Redesigning a nanobody against a DUF5666 protein

The target is a DUF5666 domain-containing protein from Gemmatimonadetes: MIRFLTRRDAVRTFPGLGALSILLLVPGHAFAQAHPNPATPDSLRQIQTMEPRIGPPGTEVSLYTENIPLQARVVVGLGAIGTGFEELGTGDQGEFGEIGATVSVPETATWDRAVVFIIFNGNFAPTGLSDPFHVTDEAGRIQRTGMIAGQENGCVTFEDRDGYAYTLAGNLGDAATGDYLIVEGAASRSVACPHADTIEVDRMEETEPFERPGPEPFR

The starting nanobody is: QVQLVESGGGLVQAGGSLRLSCAASGSISSKYWMGWYRQAPGKQRDFLAVILNGGFALYADSVKGRFTISRDNAKNTAYLQMNSLKVEDTAVYYCAAPQPGDPGKMYWGQGTQVTVSS

Computed backbone of the complex, before any changes:
């Protein structure tokens, strides 16, 4: 189920505290600097806000962006490599170019792969993508298959089979750069290391080397 | 200007398979998505599948599990493998790719006819 938010809807969602006014007071970066370099062709825009970024099926996720040119219809979907696409709803773009939606993580989403939210126009041309959203189990954990890509400044980088990068924290035992692993643990975010997406590893096992599906992950 | 040329359509019996190809010429970057759509007589054009940069594929529910989109970036070509074809899959199949600089605007191919007989 999907609900499109306008500025009025955002105000009703935040009762009388002027939350919409606070959002409108974000300094000068809310619009012009969110666009990619105009001299470079760009077929997709980065969705500017996704909250939360982690949660189990049924989690309500707020999406907001102003960087997609006006289009006749807005369709919001969810997908991952090889799992197909689930349409979460349709609606309209606001009069100031804003797209705001609250969507639920579907029951079909699984904890073992990151997903992304996708905005389509009425012809199902992709126009926007979110950062990875991490679907958890009931205990707040995720599972990822990947490889330890490096260790620098106390930060252990793990690249999953889809090319997304993580910081691994917790007890890593004898794990080393070049190891192919299935890791499980609590998903979190941290500013301590270059890759904010963090897995607090509480279980891991070796796996066979794999070929990555593609060279560039979604960001 | 970009040209998209579809091929591989034809007549096939229900339950059969076809593989469609879409060769892109011109300045289509491997960073751009490519997609497949179809239009049956008297109906609106329907989305089928899109493949994003890095091989990430998305499908309409109506074809999920039967159709597979793939891409060869070296040949600048997208493919649609269609299995377990039904009479309801009869349509003109179109390839699409984005116009640079304008999200949501597309180039379209001229289409290839797929006819599924019972």
């Amino acid at each position: 189920m999907i609900r499109f938010l306008t500025r009025r809807d955002a105000v009703r969602t935040f009762p009388g505290l002027g939350a919409l006014s606070i959002l409108l007071l974000v300094p000068g970066h809310a619009f012009a600097q969110a666009h990619p370099n105009p001299a470079t062709p760009d077929s997709l825009r980065q969705i500017q806000t996704m909250e939360p970024r982690i949660g189990p099926p049924g989690t309500e996720v707020s999406l907001y962006t102003e960087n997609i040119p006006l289009q006749a219809r807005v369709v919001v979907g969810l997908g991952a490599i090889g799992t197909g696409f689930e349409e979460l709803g349709t609606g309209d773009q606001g009069e100031f170019g804003e797209i705001g939606a609250t969507v639920s993580v579907p029951e079909t989403a699984t904890w073992d792969r990151a997903v992304v939210f996708i905005i389509f126009n009425g012809n199902f041309a992709p126009t926007g993508l979110s950062d990875p959203f991490h679907v958890t189990d009931e205990a707040g954990r995720i599972q990822r298959t990947g490889m330890i890509a490096g260790q620098e400044n106390g930060c252990v980088t793990f690249e999953d089979r889809d090319g997304y990068a993580y910081t691994l924290a917790g007890n890593l035992g004898d794990a080393a750069t070049g190891d192919y692993l299935i890791v499980e643990g609590a998903a979190s975010r941290s500013v301590a290391c270059p890759h904010a997406d963090t897995i607090e590893v509480d279980r891991m096992e070796e796996t066979e080397p794999f070929e990555r599906p593609g060279p560039e992950p979604f960001r | 200007q970009v040209q998209l040329v579809e091929s591989g359509g034809g007549l096939v019996q229900a339950g059969g398979s076809l593989r469609l190809s879409c060769a892109a010429s011109g300045s289509i970057s491997s960073k751009y998505w490519m997609g497949w759509y179809r239009q049956a007589p008297g109906k609106q054009r329907d989305f089928l599948a899109v493949i994003l940069n890095g091989g990430f594929a998305l499908y309409a529910d109506s074809v999920k599990g039967r159709f597979t989109i793939s891409r060869d970036n070296a040949k600048n070509t997208a493919y649609l493998q269609m299995n377990s074809l039904k009479v309801e899959d009869t349509a003109v199949y179109y390839c699409a790719a984005p116009q640079p600089g304008d999200p949501g605007k597309m180039y379209w191919g001229q289409g290839t006819q797929v006819t599924v007989s019972s």

Numbering runs sequentially along each chain, not by an antibody scheme. Structures and binding changes alike are computed, and none is confirmed by measurement.

The site is a set of nonpolar strand residues surrounded by loops. The binder's W33, in CDR1, lies against target L44, A125 and P126, while CDR2 covers target I81, F85, V116, I118 and L129. Framework Y37 and F47 meet the loop carrying target F124, and CDR3 faces the more polar target residues S43, R45 and N121.

We begin with P to L at position 98, where the proline rests on target S43. With this change, the predicted complex is far weaker. No reliable pose emerges, so I can only suspect that leucine suits this polar neighbourhood poorly.

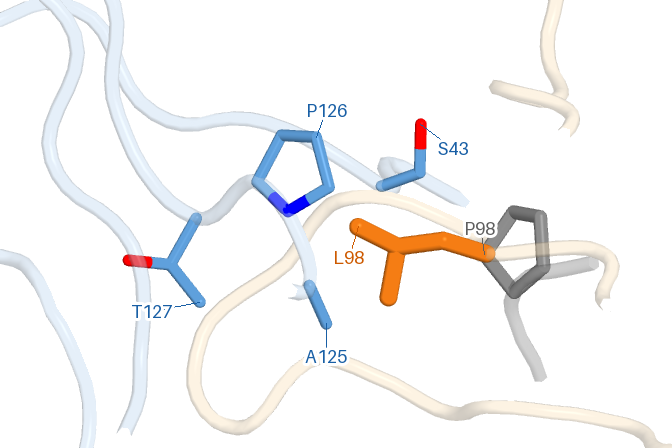
P to L at 98, overlaid on the earlier pose, with the old side chain gray, the new one orange and target S43, A125, P126 and T127 blue. Each close-up shows one of several predicted models, with close polar atoms joined by dashes; the discussion ignores those that don't recur across predictions.

Next come F to L at 56, Y to K at 59 and G to R at 104. F56 covers target G79 to I81, V116 and F218, Y59 grazes target G84 and F85, and the G104 backbone hydrogen-bonds to target N121. In the model this looks like a far worse binder than the start. Its placement is uncertain, and no single change can be blamed.

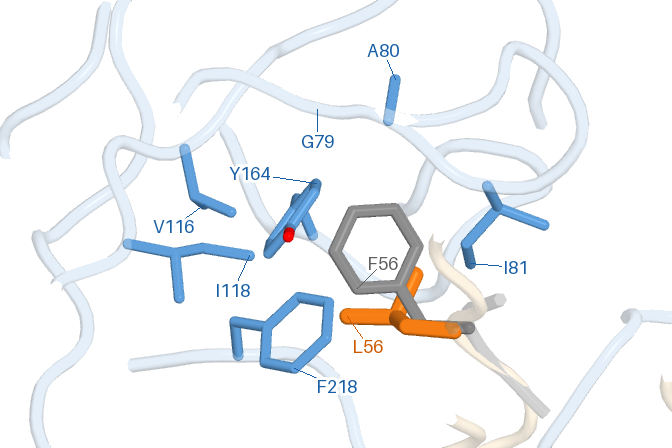
F to L at 56, overlaid on the earlier pose, near target A80, I81 and V116.

P to E at position 100 alters a residue with no lasting target contact. The prediction places it above the start, and it becomes the best design so far. E100 makes no steady contact either, but W33 gains a hydrogen bond to the target P126 backbone and D102 meets target P69, while F56 leaves target F218. Removing the proline may let CDR3 settle differently.

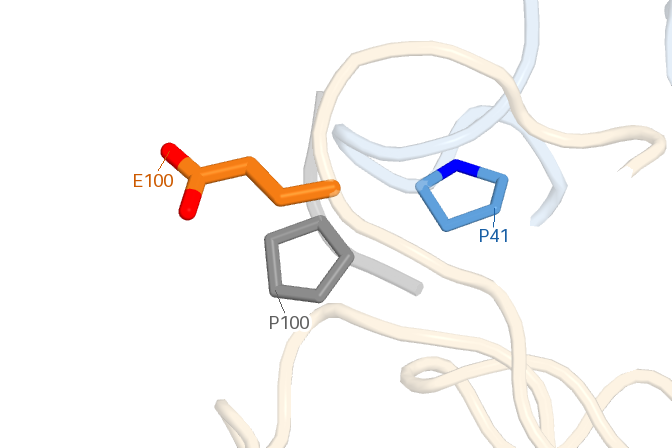
P to E at 100, with target P41.

On that background come L to M at 52, P to L at 98 and D to E at 102. L52 touches target L44 and L129, P98 brushes target S43, and D102 lies on target P69. The modelled complex is far weaker and has no dependable pose. Leucine at 98 could account for this, given its effect alone.

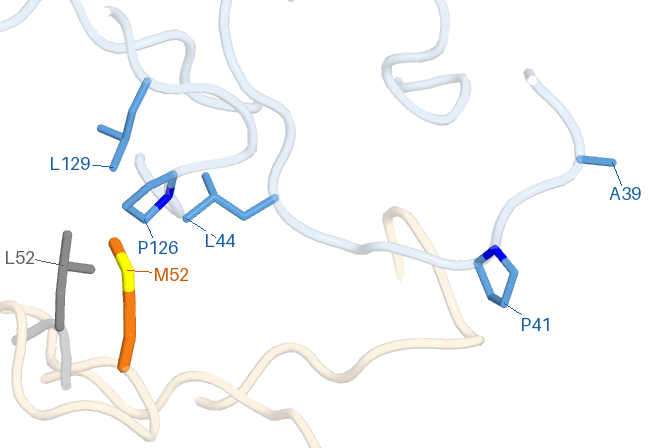
L to M at 52, near target L44, P126 and L129.

Another candidate combines N to Y at 53, F to I at 56 and Y to I at 59. N53 touches target P41, F56 target A80, I81 and V116, and Y59 target T83. Its predicted binding looks neither better nor worse, and it is not kept. Y53 loses its contact and I59 only skims target F85, but I56 holds target A80 and I81, suggesting that a ring is dispensable at 56.

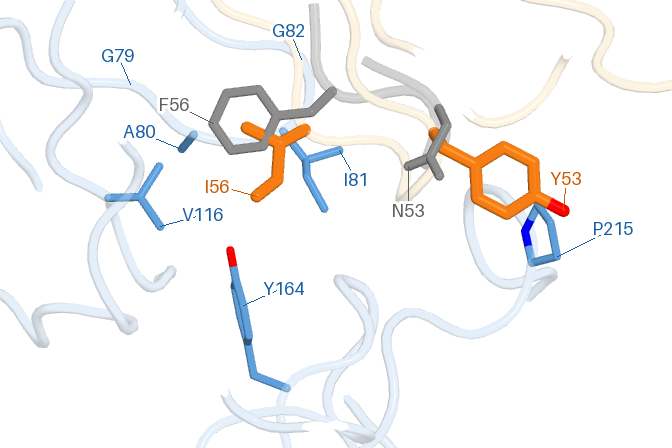
F to I at 56 and N to Y at 53, with target A80, I81 and V116.

Now take K to R at 31, G to Q at 101 and P to Y at 103. K31 forms a salt bridge with target D42, the G101 backbone bonds to target R45, and P103 sits against target R45, P69 and T127. The calculation puts this below the best design so far. Y103 hydrogen-bonds to target R45 and the S43 backbone, but the salt bridge, the bond from 101 and the D102 contact with target P69 disappear. Those losses probably outweigh the gain.

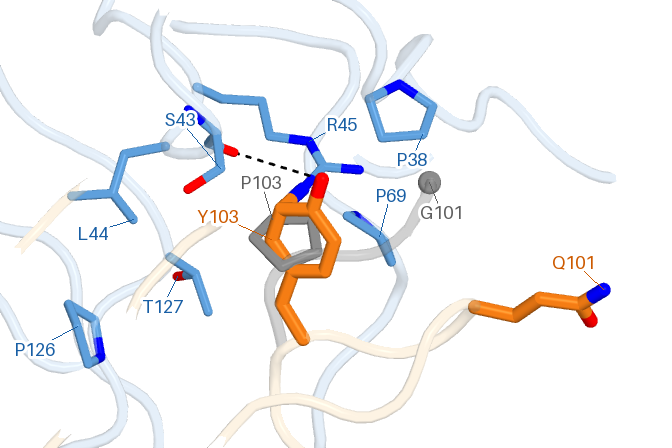
P to Y at 103 and G to Q at 101, with target S43, R45 and P69.

W to F at position 33 replaces a ring that lies on target A125 and P126 and bonds to the latter's backbone. Once it is introduced, the predicted complex is far weaker, with no trustworthy pose. Phenylalanine is smaller and lacks the indole NH, so it likely sacrifices both packing and the hydrogen bond.

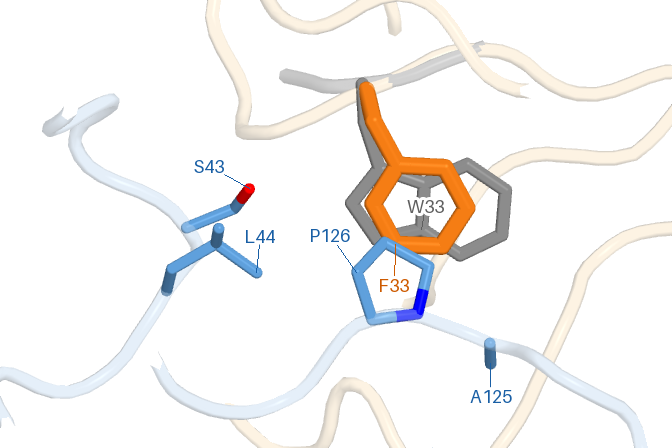
W to F at 33, overlaid on the earlier pose, near target L44, A125 and P126.

In CDR2 we then have N to D at 53, F to I at 56 and L to F at 58. N53 meets target P41, F56 target A80, I81 and V116, and L58 target F85 and I118. This variant looks like a better binder in the model, and all three changes carry forward. D53 has no stable contact, I56 keeps target I81, and F58 covers target G79, V116 and I118. I suspect the new ring fills this nonpolar patch better, though its contribution is not isolated.

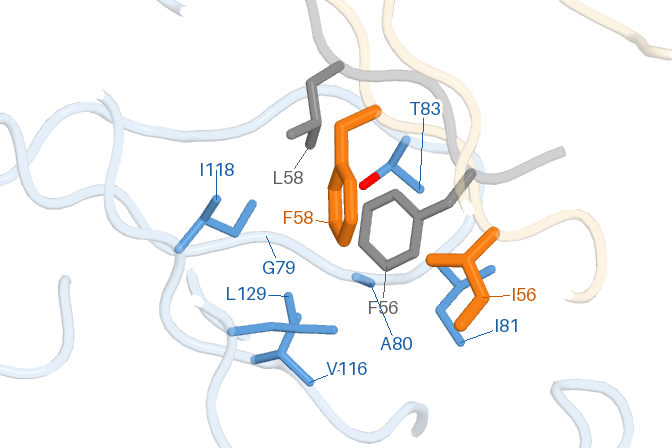
L to F at 58 and F to I at 56, with target I81, V116 and I118.

G to S at position 55 adds a side chain where there is no persistent contact. The prediction ranks it far below the best design so far. S55 only grazes target I81, G214 and P215, which hardly explains so large a drop.

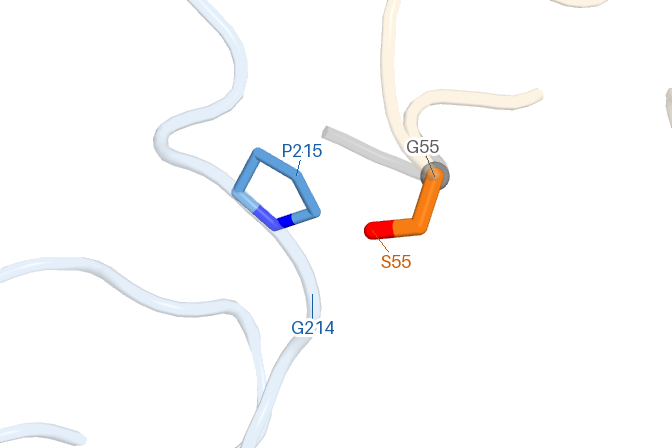
G to S at 55, with target G214 and P215.

F to W at position 58 enlarges the ring lying on target G79, V116 and I118. The computed complex is weaker. W58 keeps target I118 but trades the other two for target F85 and L129, perhaps because indole is too bulky for the same seat.

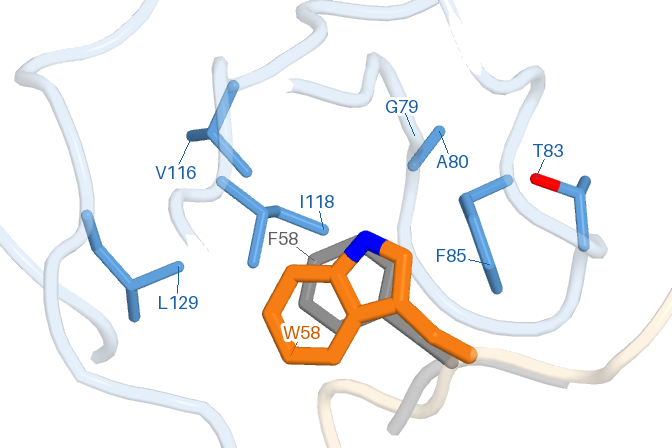
F to W at 58, near target F85, V116, I118 and L129.

G to I at position 101 affects a backbone that hydrogen-bonds to target R45 and the target P41 backbone. As modelled, this looks like a worse binder. Both bonds go, although Y32 picks up target S43. As with glutamine earlier, a side chain here may prevent the loop's close approach.

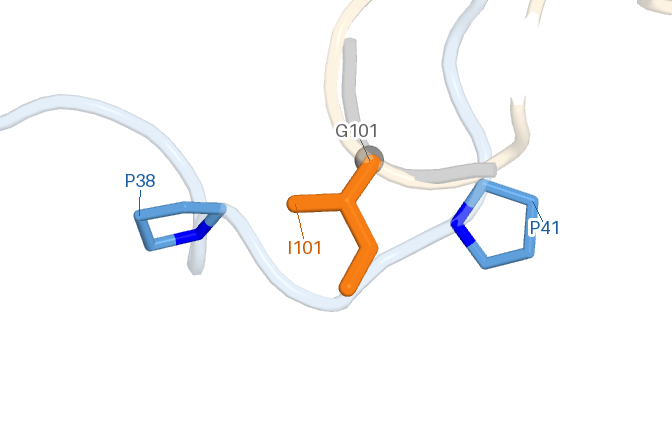
G to I at 101, with target P38 and P41.

Y to R at position 59 replaces a residue that skims target G82 to F85. The calculation places it level with the best design so far, so tyrosine stays. R59 bonds to the backbone of target G82 and F85, but G101 loses its bond to target R45, and the effects may cancel.

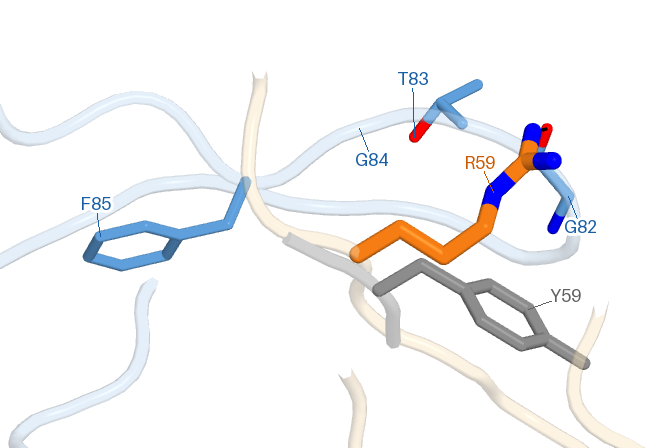
Y to R at 59, beside target G82 to F85.

Then come G to S at 55, P to E at 98 and G to N at 104. Of the old residues, only G104 has a steady contact, its backbone bond to target N121. With these changes the predicted complex is tighter, and all three are kept. The pose shifts: E98 hydrogen-bonds to target S43, N104 lies on target Q71 and bonds to the backbone of target L70 and A72, and F58 exchanges target G79 for I81 and L129. S55 merely brushes target I81. Since that serine is unfavorable alone, the new polar contacts or the shift probably compensate for it.

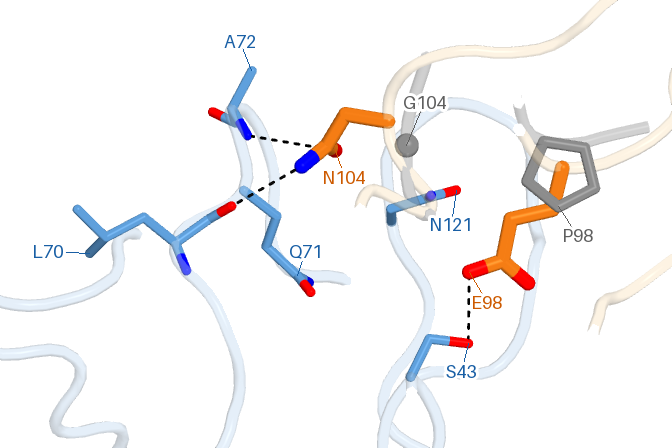
G to N at 104 and P to E at 98, the old binder overlaid on the new pose, with target S43 and L70 to A72.

The following candidate has K to N at 31, W to K at 33 and V to L at 50. K31 now touches target P41, W33 target L44, A125 and P126, and V50 target P126. It looks like a far worse binder in the prediction and cannot be placed reliably. Losing tryptophan is the likeliest cause, given the phenylalanine result.

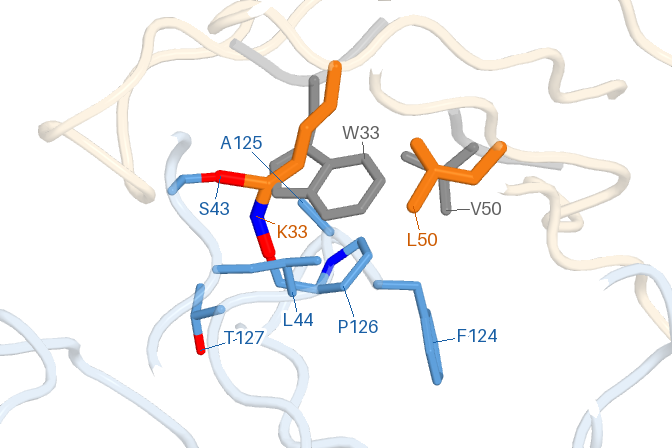
W to K at 33 and V to L at 50, near target L44, A125 and P126.

Consider I to L at 56, Y to F at 59 and N to D at 104. I56 touches target I81, Y59 target G82 and T83, and N104 target L70 to A72. The model ranks this below the best design so far. L56 and F59 preserve their contacts, whereas D104 loses the bond to target L70 and gains one through its backbone to target N123. Aspartate's lack of a side-chain donor is a plausible cause.

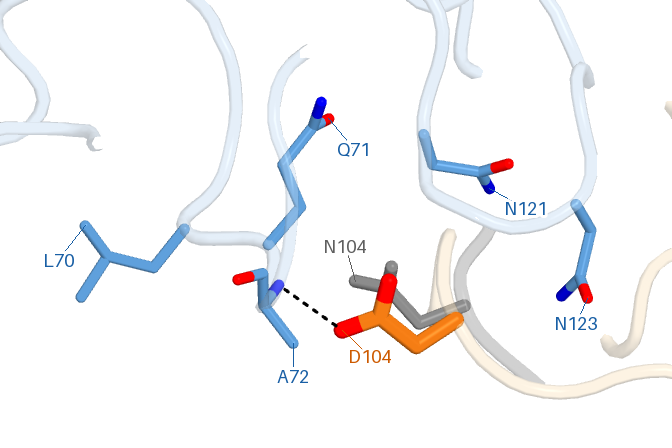
N to D at 104, with target L70, Q71, A72 and N123.

Y to R at 32, L to F at 52 and P to V at 103 arrive together. Y32 grazes target D42, L52 touches target P41 and L44, and P103 rests on target S43 and T127 while bonding to target N121. The computed complex is weaker. F52 now meets target L44 and P126, V103 meets target P69 and T127, and R32 still only grazes target D42. The pose moves and E98 loses its bond to target S43, which may explain the decline.

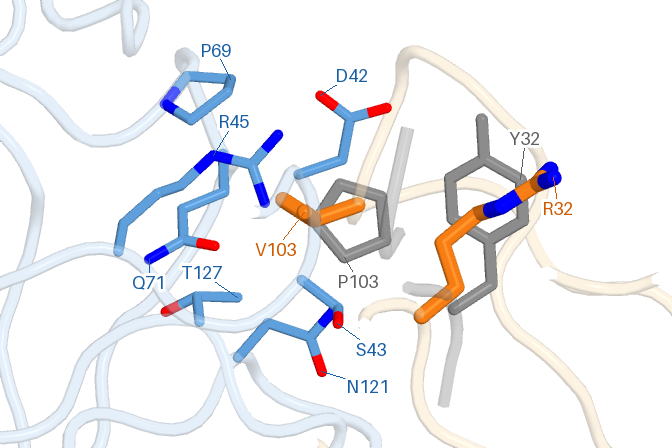
P to V at 103 and Y to R at 32, with target D42, P69 and T127.

K to I at position 31 replaces the lysine lying against target P41. The variant is predicted to be a worse binder. I31 finds no steady partner, and the pose shifts. Despite new contacts elsewhere, E98 and P103 lose their bonds to target S43 and N121, so lysine may help hold the binder's orientation.

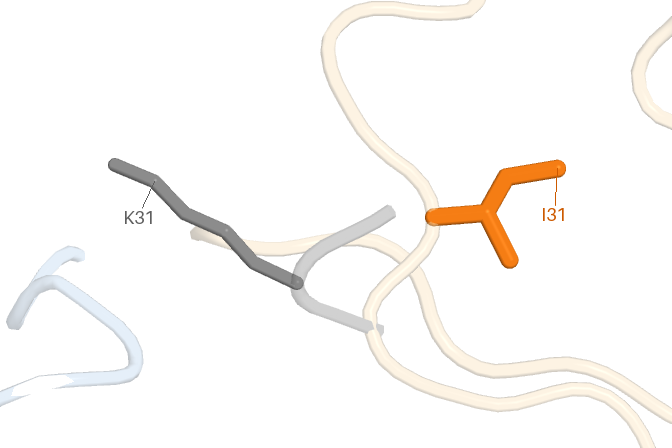
K to I at 31, the old binder overlaid on the new pose, with no target residue near enough to draw.

The best design overall carries D53, S55, I56, F58, E98, E100 and N104. It has a confidently modelled interface and is predicted to bind far better than the start: QVQLVESGGGLVQAGGSLRLSCAASGSISSKYWMGWYRQAPGKQRDFLAVILDGSIAFYADSVKGRFTISRDNAKNTAYLQMNSLKVEDTAVYYCAAEQEGDPNKMYWGQGTQVTVSS

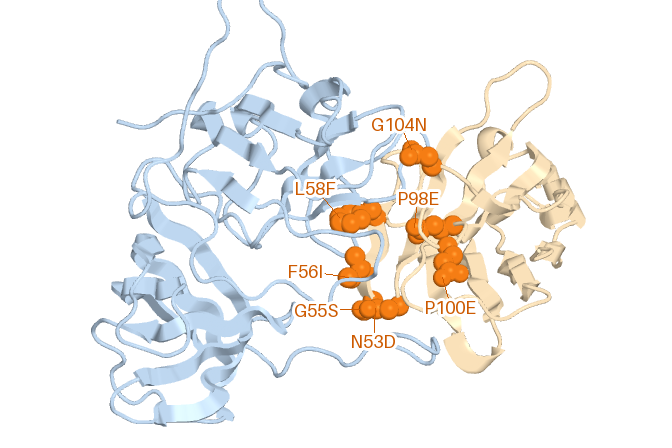
The final complex, target pale blue and binder pale orange, with changed side chains as orange spheres.

For this target, the predictions favor a nonpolar centre: tryptophan at binder position 33 to cover and hydrogen-bond target P126, phenylalanine at 58 over target V116 and I118, and a hydrophobic residue such as isoleucine at 56 against target I81. The binder's Y37, F47, V50 and L52 support this centre, while 59 tolerates some variety. Around it, they favor lysine at 31, glycine at 101, proline at 103, glutamate over proline at 100, and the pair E98 and N104, which reach target S43 and the L70 to A72 backbone. Several of these preferences rest on combined changes. They disfavor replacing W33, and argue against leucine at 98, tryptophan at 58, a bulky residue at 101, serine at 55 on its own and, less certainly, aspartate at 104.